Q: What surface of the target, a PepSY domain-containing protein from Lacticaseibacillus, does this antibody Fv cover?

Target: MSSESSEVTQIEMIRIIKQFRQQGFQGKYGAMQRVAGSDHEYFVALTDAQTAMTGLFRIDLTSNQIEFQYMLDEDHVFAAD

Starting Fv: VH: QVQLVQSGAEVKKPGSSVKVSCKASGGSIRDLVISWVRQAPGQGLEWMGWIFRIYDVLNYAQKFQGRVIITADESSNTAYMELNSLKSEDTAVYYCAKAKYEDDENSPYFELNGFDIWGQGTMVTVSS VL: DIVLTQTPLSLPVSLGDQASISCRSSQSLVDSYGNTHLHWYLQKPGQSPKLLIYKVSNRYSGVPDRFSGSGSGTDFTLKISRVEAEDLGVYFCSQMLEGYPFTFGAGTKLELK

This is the structural model for those sequences.
């Protein structure tokens, strides 16, 4: 796998989950995808423990910013535009 | 001090399955990065996959994808590796091993630093 | 997959000799944080592998200081300053670079002449 691949590694997954948990996000972590051209930004699907709905989030591991993007349905994880 | 103790040797026929256990003591299996590594007689080491329960990580080497199932049971403090559709070339000693890791609580940083504790190995012989 | 090539495959020695084992990687083992993920193990006859050196040059707990590791990028060396009988066995290098399946070198057998 190269730094240009959109597929996250298991170590990247651990780093992402650590930061989500540190900021109080709870739930089931789904698919994760590196933002094209980035080595520190990711899209993350997370099913919220309170609502049971799945949202898409963007995280930047250098700034530790987590931003909600939009809601997903079960059939669309990281769907192409 | 963490210790890993594996189940005993097995003799299997081609086409069958084997499930090897790896019981942890001196620490919770949940906190361990557990890999499975095999060694055919007179040969080198071949990584098969790993599990880490804290982060729900489960990853298989491509060669074994579809034939291997790695699990961990926190209540018995035991990891398992099941290898299906056995062939004669699966004859090997199977090891569980924990990885040494660095996990900085104040940052997202995480890394693995080698396999520092190994089980004693489980010989699996596949013959007709 | 990252291929690790060890040389020599067999290293006959006399006790008290210095020994040197090479491990060459098919690509750099340096991660984006500057850490190099090359490790060394010794497997004595009939035993499980034991960690000797992690991250190129760090001796694992209980490993004698006659063992040292060095190298950078793709080329790595394990040295034993004075071989003792307990050092005989097969030495493996391995890598744990992020994003790749973990792999091992084929081994170097350290044996008496």

A: Mainly one helix, where hydrophobic Ile11, Met13, Ile14 and Ile17 lie beside polar Gln10 and positively charged Arg15, Lys18 and Arg21. The antibody meets it with CDR-H2, CDR-H3, CDR-L1 and CDR-L3. All structures and binding effects here are computed rather than measured, and may be mistaken.

Antibody residues are labelled HC or LC for heavy or light chain, and are numbered sequentially along each chain. Unlabelled residues are the target's. Each mutant is compared with the parent sequence, the best design up to that point.

Q: Does the antibody bind better with HC Val57Tyr?

A: No, it is predicted to bind far worse. HC Val57, in CDR-H2, rests against Gln10, Met13 and Ile14. The mutant has no reliable modelled placement, so its contacts are unknown, but a tyrosine ring may be too bulky here.

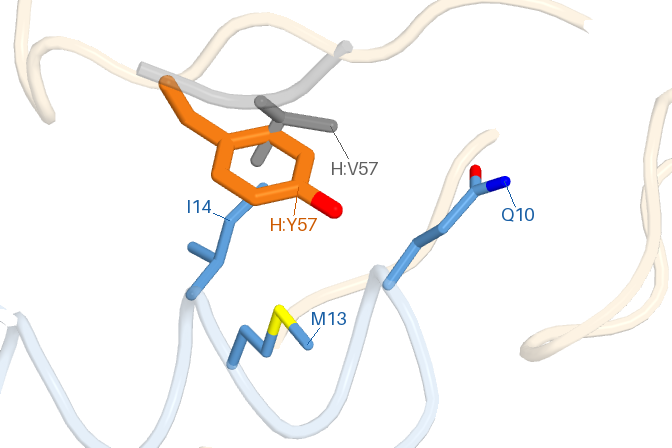
HC Val57Tyr near Gln10, Met13 and Ile14, with the old side chain gray, the new one orange and target residues blue. Only one of the repeated predictions is pictured each time, with dashes for its possible hydrogen bonds; the text counts only contacts that most of the models share.

Q: Any binding penalty from HC Ile54Val with HC Asp103Arg?

A: Yes, a large predicted penalty. In the parent sequence, the HC Ile54 backbone hydrogen-bonds to Arg21, and HC Asp103 in CDR-H3 forms a salt bridge with Lys18. Arginine would face a like charge there, but the mutant's position is uncertain and neither mutation is tested alone.

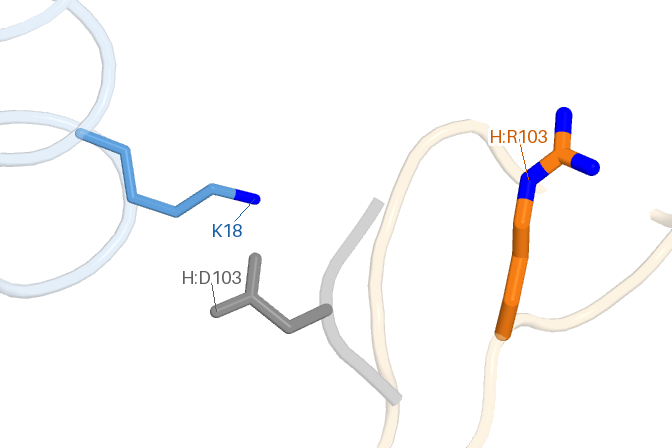
HC Asp103Arg beside Lys18, overlaid on the parent's pose.

Q: Characterise the binding outcome of HC Val57Pro.

A: Predicted binding is severely impaired, and no dependable complex emerges. Proline is compact, but it restricts the backbone and lacks an amide hydrogen. Taken with the tyrosine result, this suggests that valine's particular shape suits the surface of Gln10, Met13 and Ile14.

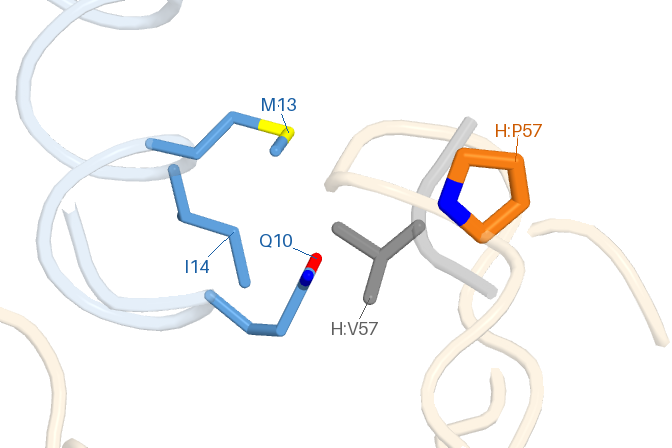
HC Val57Pro with Gln10, Met13 and Ile14, overlaid on the parent's pose.

Q: Is HC Phe110Ser likely to make the antibody stickier?

A: No, it is predicted to be less sticky. HC Phe110, in CDR-H3, covers Ile11 and Ile14 while its backbone bonds to Arg15. Serine keeps that bond and adds a hydrogen bond to Arg15, but leaves the isoleucines. HC Asp103 also loses its packing against Lys18, and the backbones of HC Asp104 and HC Ser107 lose their bonds to it. The polar gain apparently cannot repay these losses.

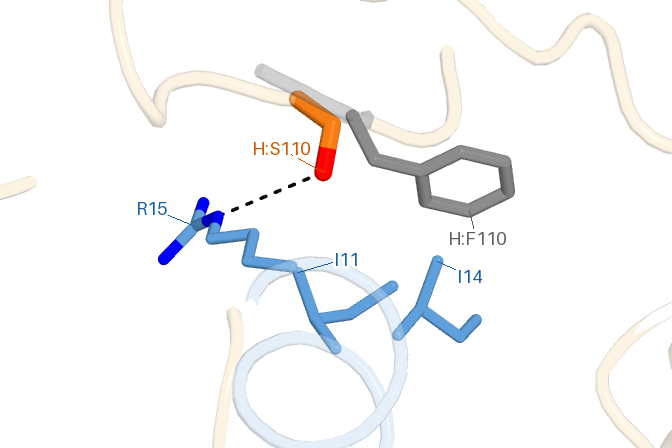
HC Phe110Ser with Ile11, Ile14 and Arg15.

Q: In your view, does HC Tyr55Arg help it stick?

A: No, it makes predicted binding much worse. The HC Tyr55 ring in CDR-H2 lies across Ile14, Ile17 and Lys18. The mutant cannot be placed with confidence, but arginine plausibly covers the isoleucines poorly while bringing positive charge near Lys18.

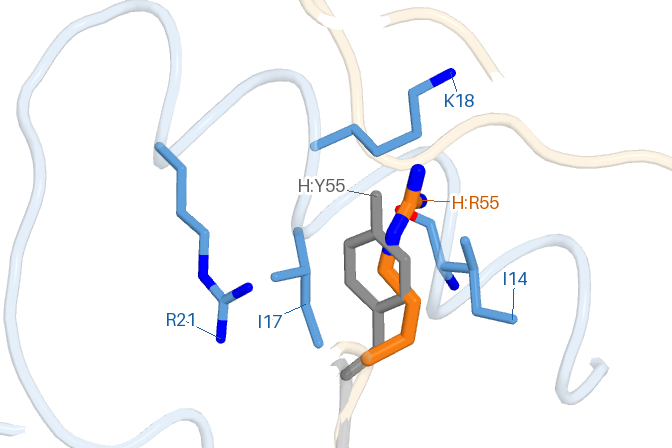
HC Tyr55Arg with Ile14, Ile17, Lys18 and Arg21, overlaid on the parent's pose.

Q: Is HC Ser107Thr with LC Tyr33Arg an improvement over the parent sequence?

A: No, it is predicted to be on par, so the parent stays. HC Thr107 keeps serine's bond to Lys18, which comes from the backbone. In CDR-L1, the packing of LC Tyr33 against Arg15 gives way to a like-charge encounter. The contacts do not explain why this is tolerated.

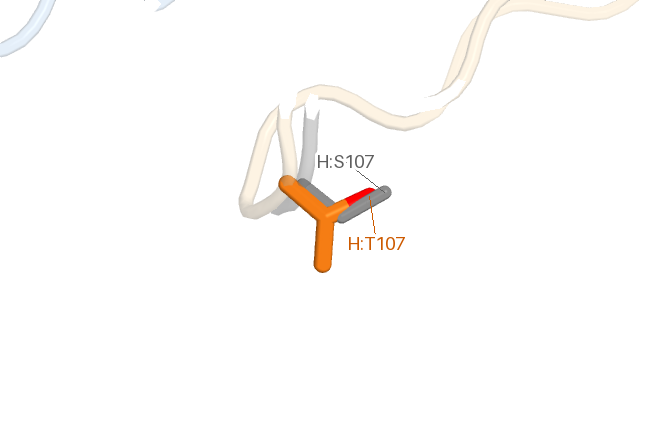
HC Ser107Thr, with no target residue close enough to draw.

Q: Does it bind better with HC Glu105Tyr and LC Glu98Met?

A: No, far worse in the prediction, with no trustworthy arrangement of the complex. HC Glu105 only grazes Gln22. LC Glu98, in CDR-L3, lies against Ile11 and forms a salt bridge with Arg15, although it is also near negative Glu12. Methionine cannot make that bridge, which is a possible cause, but the two mutations are not separated.

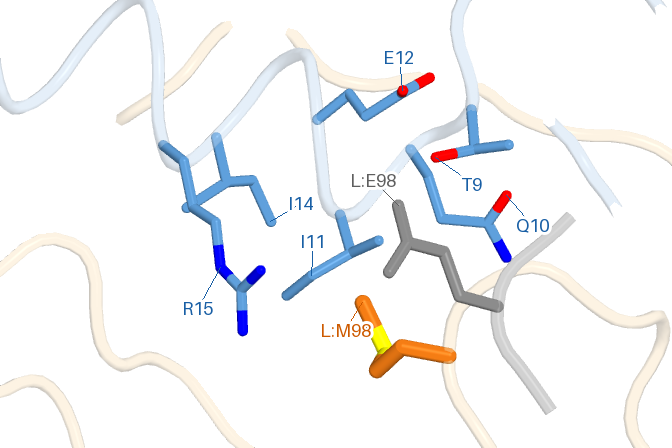
LC Glu98Met near Ile11, Glu12 and Arg15.

Q: Is there a penalty for HC Ile54Lys with HC Phe110Ile?

A: None is predicted, and no bonus either, so neither is kept. Both positions retain their backbone bonds, to Arg21 and Arg15 respectively. HC Ile110 still covers Ile14 but releases Ile11, which HC Trp50 picks up, perhaps in compensation. Meanwhile, HC Arg30 approaches the like charge of Arg21, and packing is lost between HC Asp103 and Lys18 and between LC Tyr33 and Arg15.

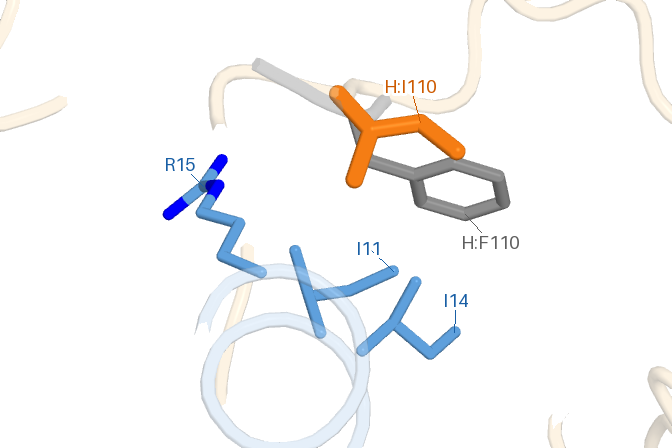
HC Phe110Ile with Ile11, Ile14 and Arg15.

Q: How would you characterise LC Tyr33Phe with LC Gly99Lys?

A: Predicted binding is impaired. LC Phe33 lies against Arg15 as tyrosine does. LC Gly99 only brushes Met1 and Thr9, whereas lysine reaches Glu12 and forms a salt bridge and hydrogen bond with Asp39. Neighbouring CDR-L3 residues gain contacts too, but HC Val57 loses Gln10 and HC Phe110 loses Ile11. The light chain's gains may come at the expense of the heavy chain's fit.

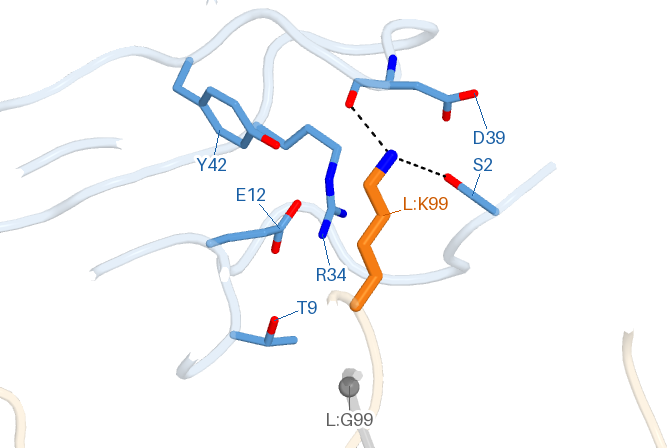
LC Gly99Lys with nearby residues including Thr9, Glu12 and Asp39.

Q: Are HC Phe110Arg and LC Gly99Asp likely to make it stickier?

A: No, the mutant is expected to be much less sticky, and its placement is unresolved. Arginine replaces the ring covering Ile11 and Ile14 with a positive charge near Arg15. Aspartate adds a negative charge where lysine could reach acidic Glu12 and Asp39. Either mismatch could contribute.

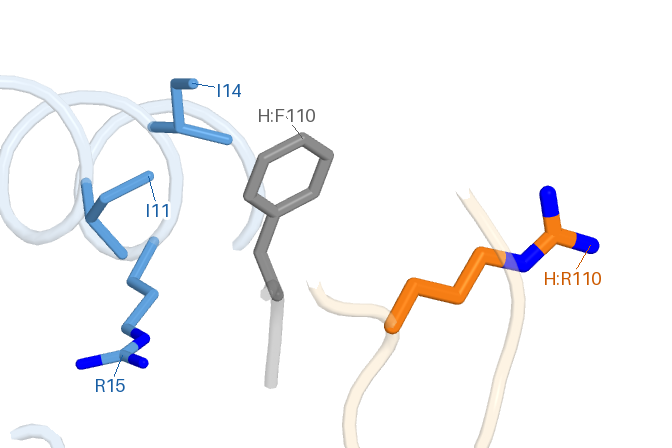
HC Phe110Arg with Ile11, Ile14 and Arg15, overlaid on the parent's pose.

Q: Would you expect HC Tyr55Leu with LC Tyr33Ser to help it stick?

A: No, predicted binding is much worse, without a reliable bound structure. One ring is removed from Ile14, Ile17 and Lys18, and another from Arg15. Leucine is hydrophobic but may lack tyrosine's reach, although the serine could also be responsible.

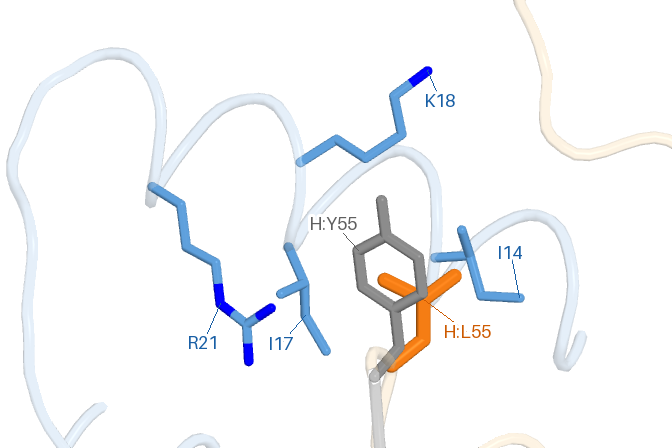
HC Tyr55Leu with Ile14, Ile17, Lys18 and Arg21, overlaid on the parent's pose.

Q: Does HC Phe110Ile with LC Tyr33Asp improve on the parent sequence?

A: No, it is a large predicted step backward, and the new contacts are uncertain. Both original rings lie around Arg15, with HC Phe110 covering the adjacent isoleucines. Each position tolerates a substitution in another pairing, so the aspartate or this combination may be at fault. Offering Arg15 an opposite charge is apparently not enough.

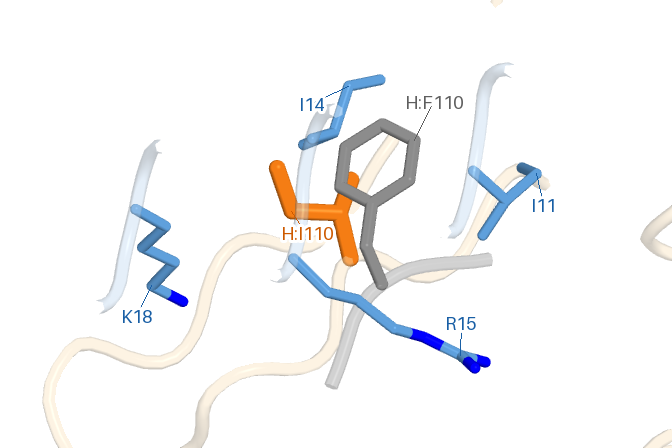
HC Phe110Ile with Ile11, Ile14, Arg15 and Lys18.

Q: Does it bind better with HC Phe52Val?

A: No, it is predicted to bind worse. HC Phe52, in CDR-H2, presses against Ile14. The mutant has no dependable placement, but short, branched valine may fill the space within this loop poorly.

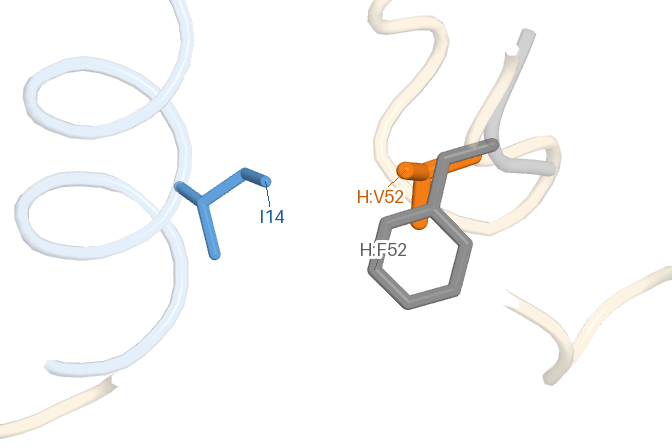
HC Phe52Val beside Ile14.

Q: Any penalty from HC Glu105Thr with LC Tyr100Leu?

A: The prediction shows neither penalty nor bonus, and the parent stays. HC Thr105 skims Gln22 just as glutamate does. LC Tyr100 has no consistent target contact, while leucine reaches Gln10. LC Phe102 also meets Gln10 and the LC Glu98 backbone bonds to Thr9, but HC Val57 loses Gln10. This looks like an even exchange.

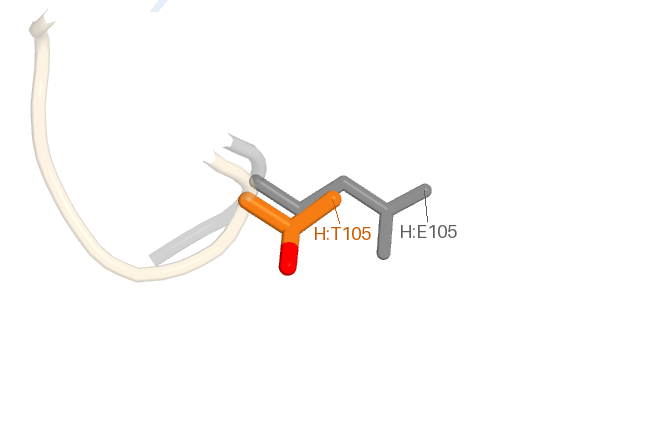
HC Glu105Thr, with no target residue close enough to draw.

Q: Characterise the outcome of HC Phe110Ile with LC Glu98Asn.

A: Predicted binding is severely impaired, with no settled placement. Isoleucine offers Ile11 and Ile14 less surface than phenylalanine, and neutral asparagine cannot keep the salt bridge to Arg15. Since HC Phe110Ile is tolerated alongside HC Ile54Lys, and the mutant carrying LC Glu98Met also fares badly, the lost bridge is a reasonable but unproven suspect.

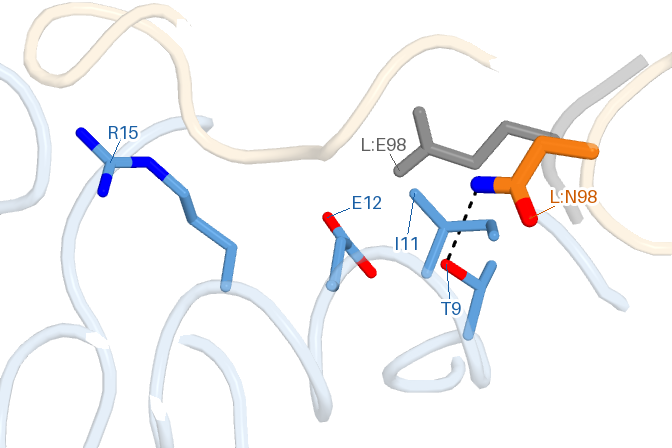
LC Glu98Asn with Thr9, Ile11, Glu12 and Arg15.

Q: Are HC Phe52Met and LC Asp31Asn likely to make it stickier?

A: Yes, it is predicted to be stickier, and this mutant becomes the parent sequence. HC Met52 only grazes Ile14, where phenylalanine packs, and LC position 31 has no consistent target contact in either form. Elsewhere, HC Trp50 gains Ile11, HC Tyr55 gains Arg21 and HC Asn59 hydrogen-bonds to Gln10, while the salt bridge from HC Asp103 to Lys18 disappears. Long, flexible methionine may let CDR-H2 settle in a way valine cannot, but neither mutation can be credited alone.

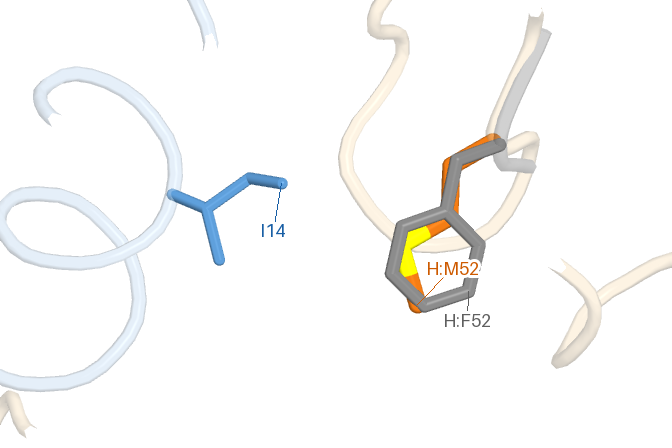
HC Phe52Met beside Ile14.

Q: In your view, does adding HC Ala99Ile help it stick?

A: Yes, it improves predicted binding and joins the parent sequence. Neither side chain, at the base of CDR-H3, consistently touches the target. HC Asn59 loses its bond to Gln10, HC Pro108 loses contact with Gln19, and HC Arg30 approaches Arg21, so the contacts do not explain the gain. Isoleucine might support the loop from within.

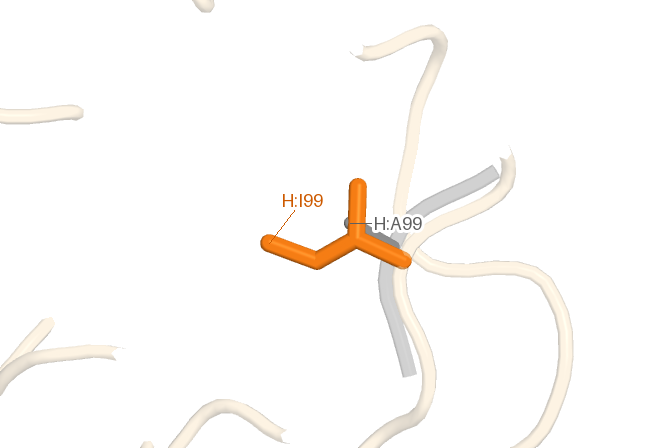
HC Ala99Ile, with no target residue close enough to draw.

Q: Is HC Pro108Leu with HC Phe110Thr an improvement over that parent sequence?

A: No, it is predicted to be a large step backward. HC Leu108 keeps proline's packing against Arg15 and Leu61. HC Thr110 touches Ile11 and Arg15, but gives up Ile14, Lys18 and the backbone bond to Arg15. The HC Ser107 and HC Tyr109 backbones release Lys18, and HC Trp50 loses Ile11. A restored salt bridge from HC Asp103 to Lys18 and a hydrogen bond from LC Glu98 to Thr9 apparently cannot compensate. Either mutation could be disturbing the shape of CDR-H3.

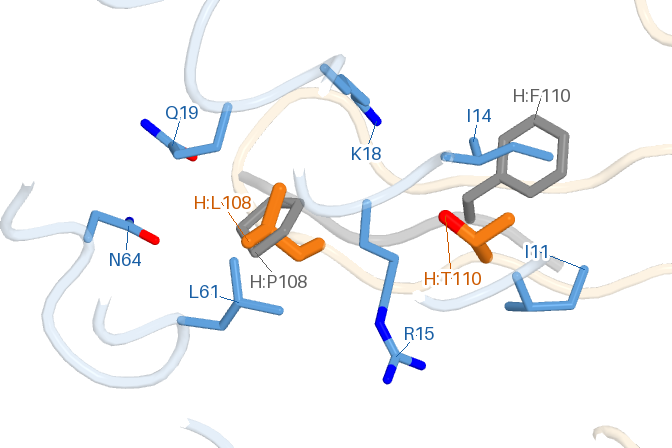
HC Pro108Leu and HC Phe110Thr with nearby residues including Ile11, Ile14, Arg15, Lys18 and Leu61.

Q: Which design comes out best overall?

A: The one carrying HC Phe52Met, HC Ala99Ile and LC Asp31Asn. It is predicted to bind far better than the starting Fv, with moderate confidence in its modelled interface.

Final Fv: VH: QVQLVQSGAEVKKPGSSVKVSCKASGGSIRDLVISWVRQAPGQGLEWMGWIMRIYDVLNYAQKFQGRVIITADESSNTAYMELNSLKSEDTAVYYCAKIKYEDDENSPYFELNGFDIWGQGTMVTVSS VL: DIVLTQTPLSLPVSLGDQASISCRSSQSLVNSYGNTHLHWYLQKPGQSPKLLIYKVSNRYSGVPDRFSGSGSGTDFTLKISRVEAEDLGVYFCSQMLEGYPFTFGAGTKLELK

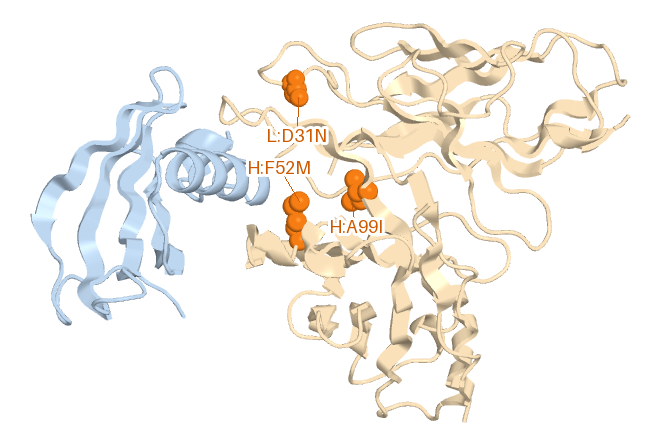
The final complex, with the target pale blue, the antibody pale orange and side chains that differ from the start as orange spheres.

Q: What does this target want from a binder?

A: The predictions favor hydrophobic cover over Ile11, Ile14 and Ile17, supplied by aromatic HC Trp50, HC Tyr55 and HC Phe110, compact HC Val57 and aliphatic HC Leu112. For the positive residues, they favor acidic LC Glu98 opposite Arg15, and backbone hydrogen bonds from HC Asp104, HC Ser107 and HC Tyr109 to Lys18, from HC Phe110 to Arg15 and from HC Ile54 to Arg21. The HC Asp103 salt bridge appears dispensable.

They disfavor tyrosine or proline at HC 57, arginine at HC 55, valine at HC 52 and small polar residues at HC 110. Both mutants that neutralise LC Glu98 also fare badly, though each carries another mutation. The predicted gains come from positions that end up with little or no direct target contact, which suggests preserving the central contacts while varying the residues that support the loops.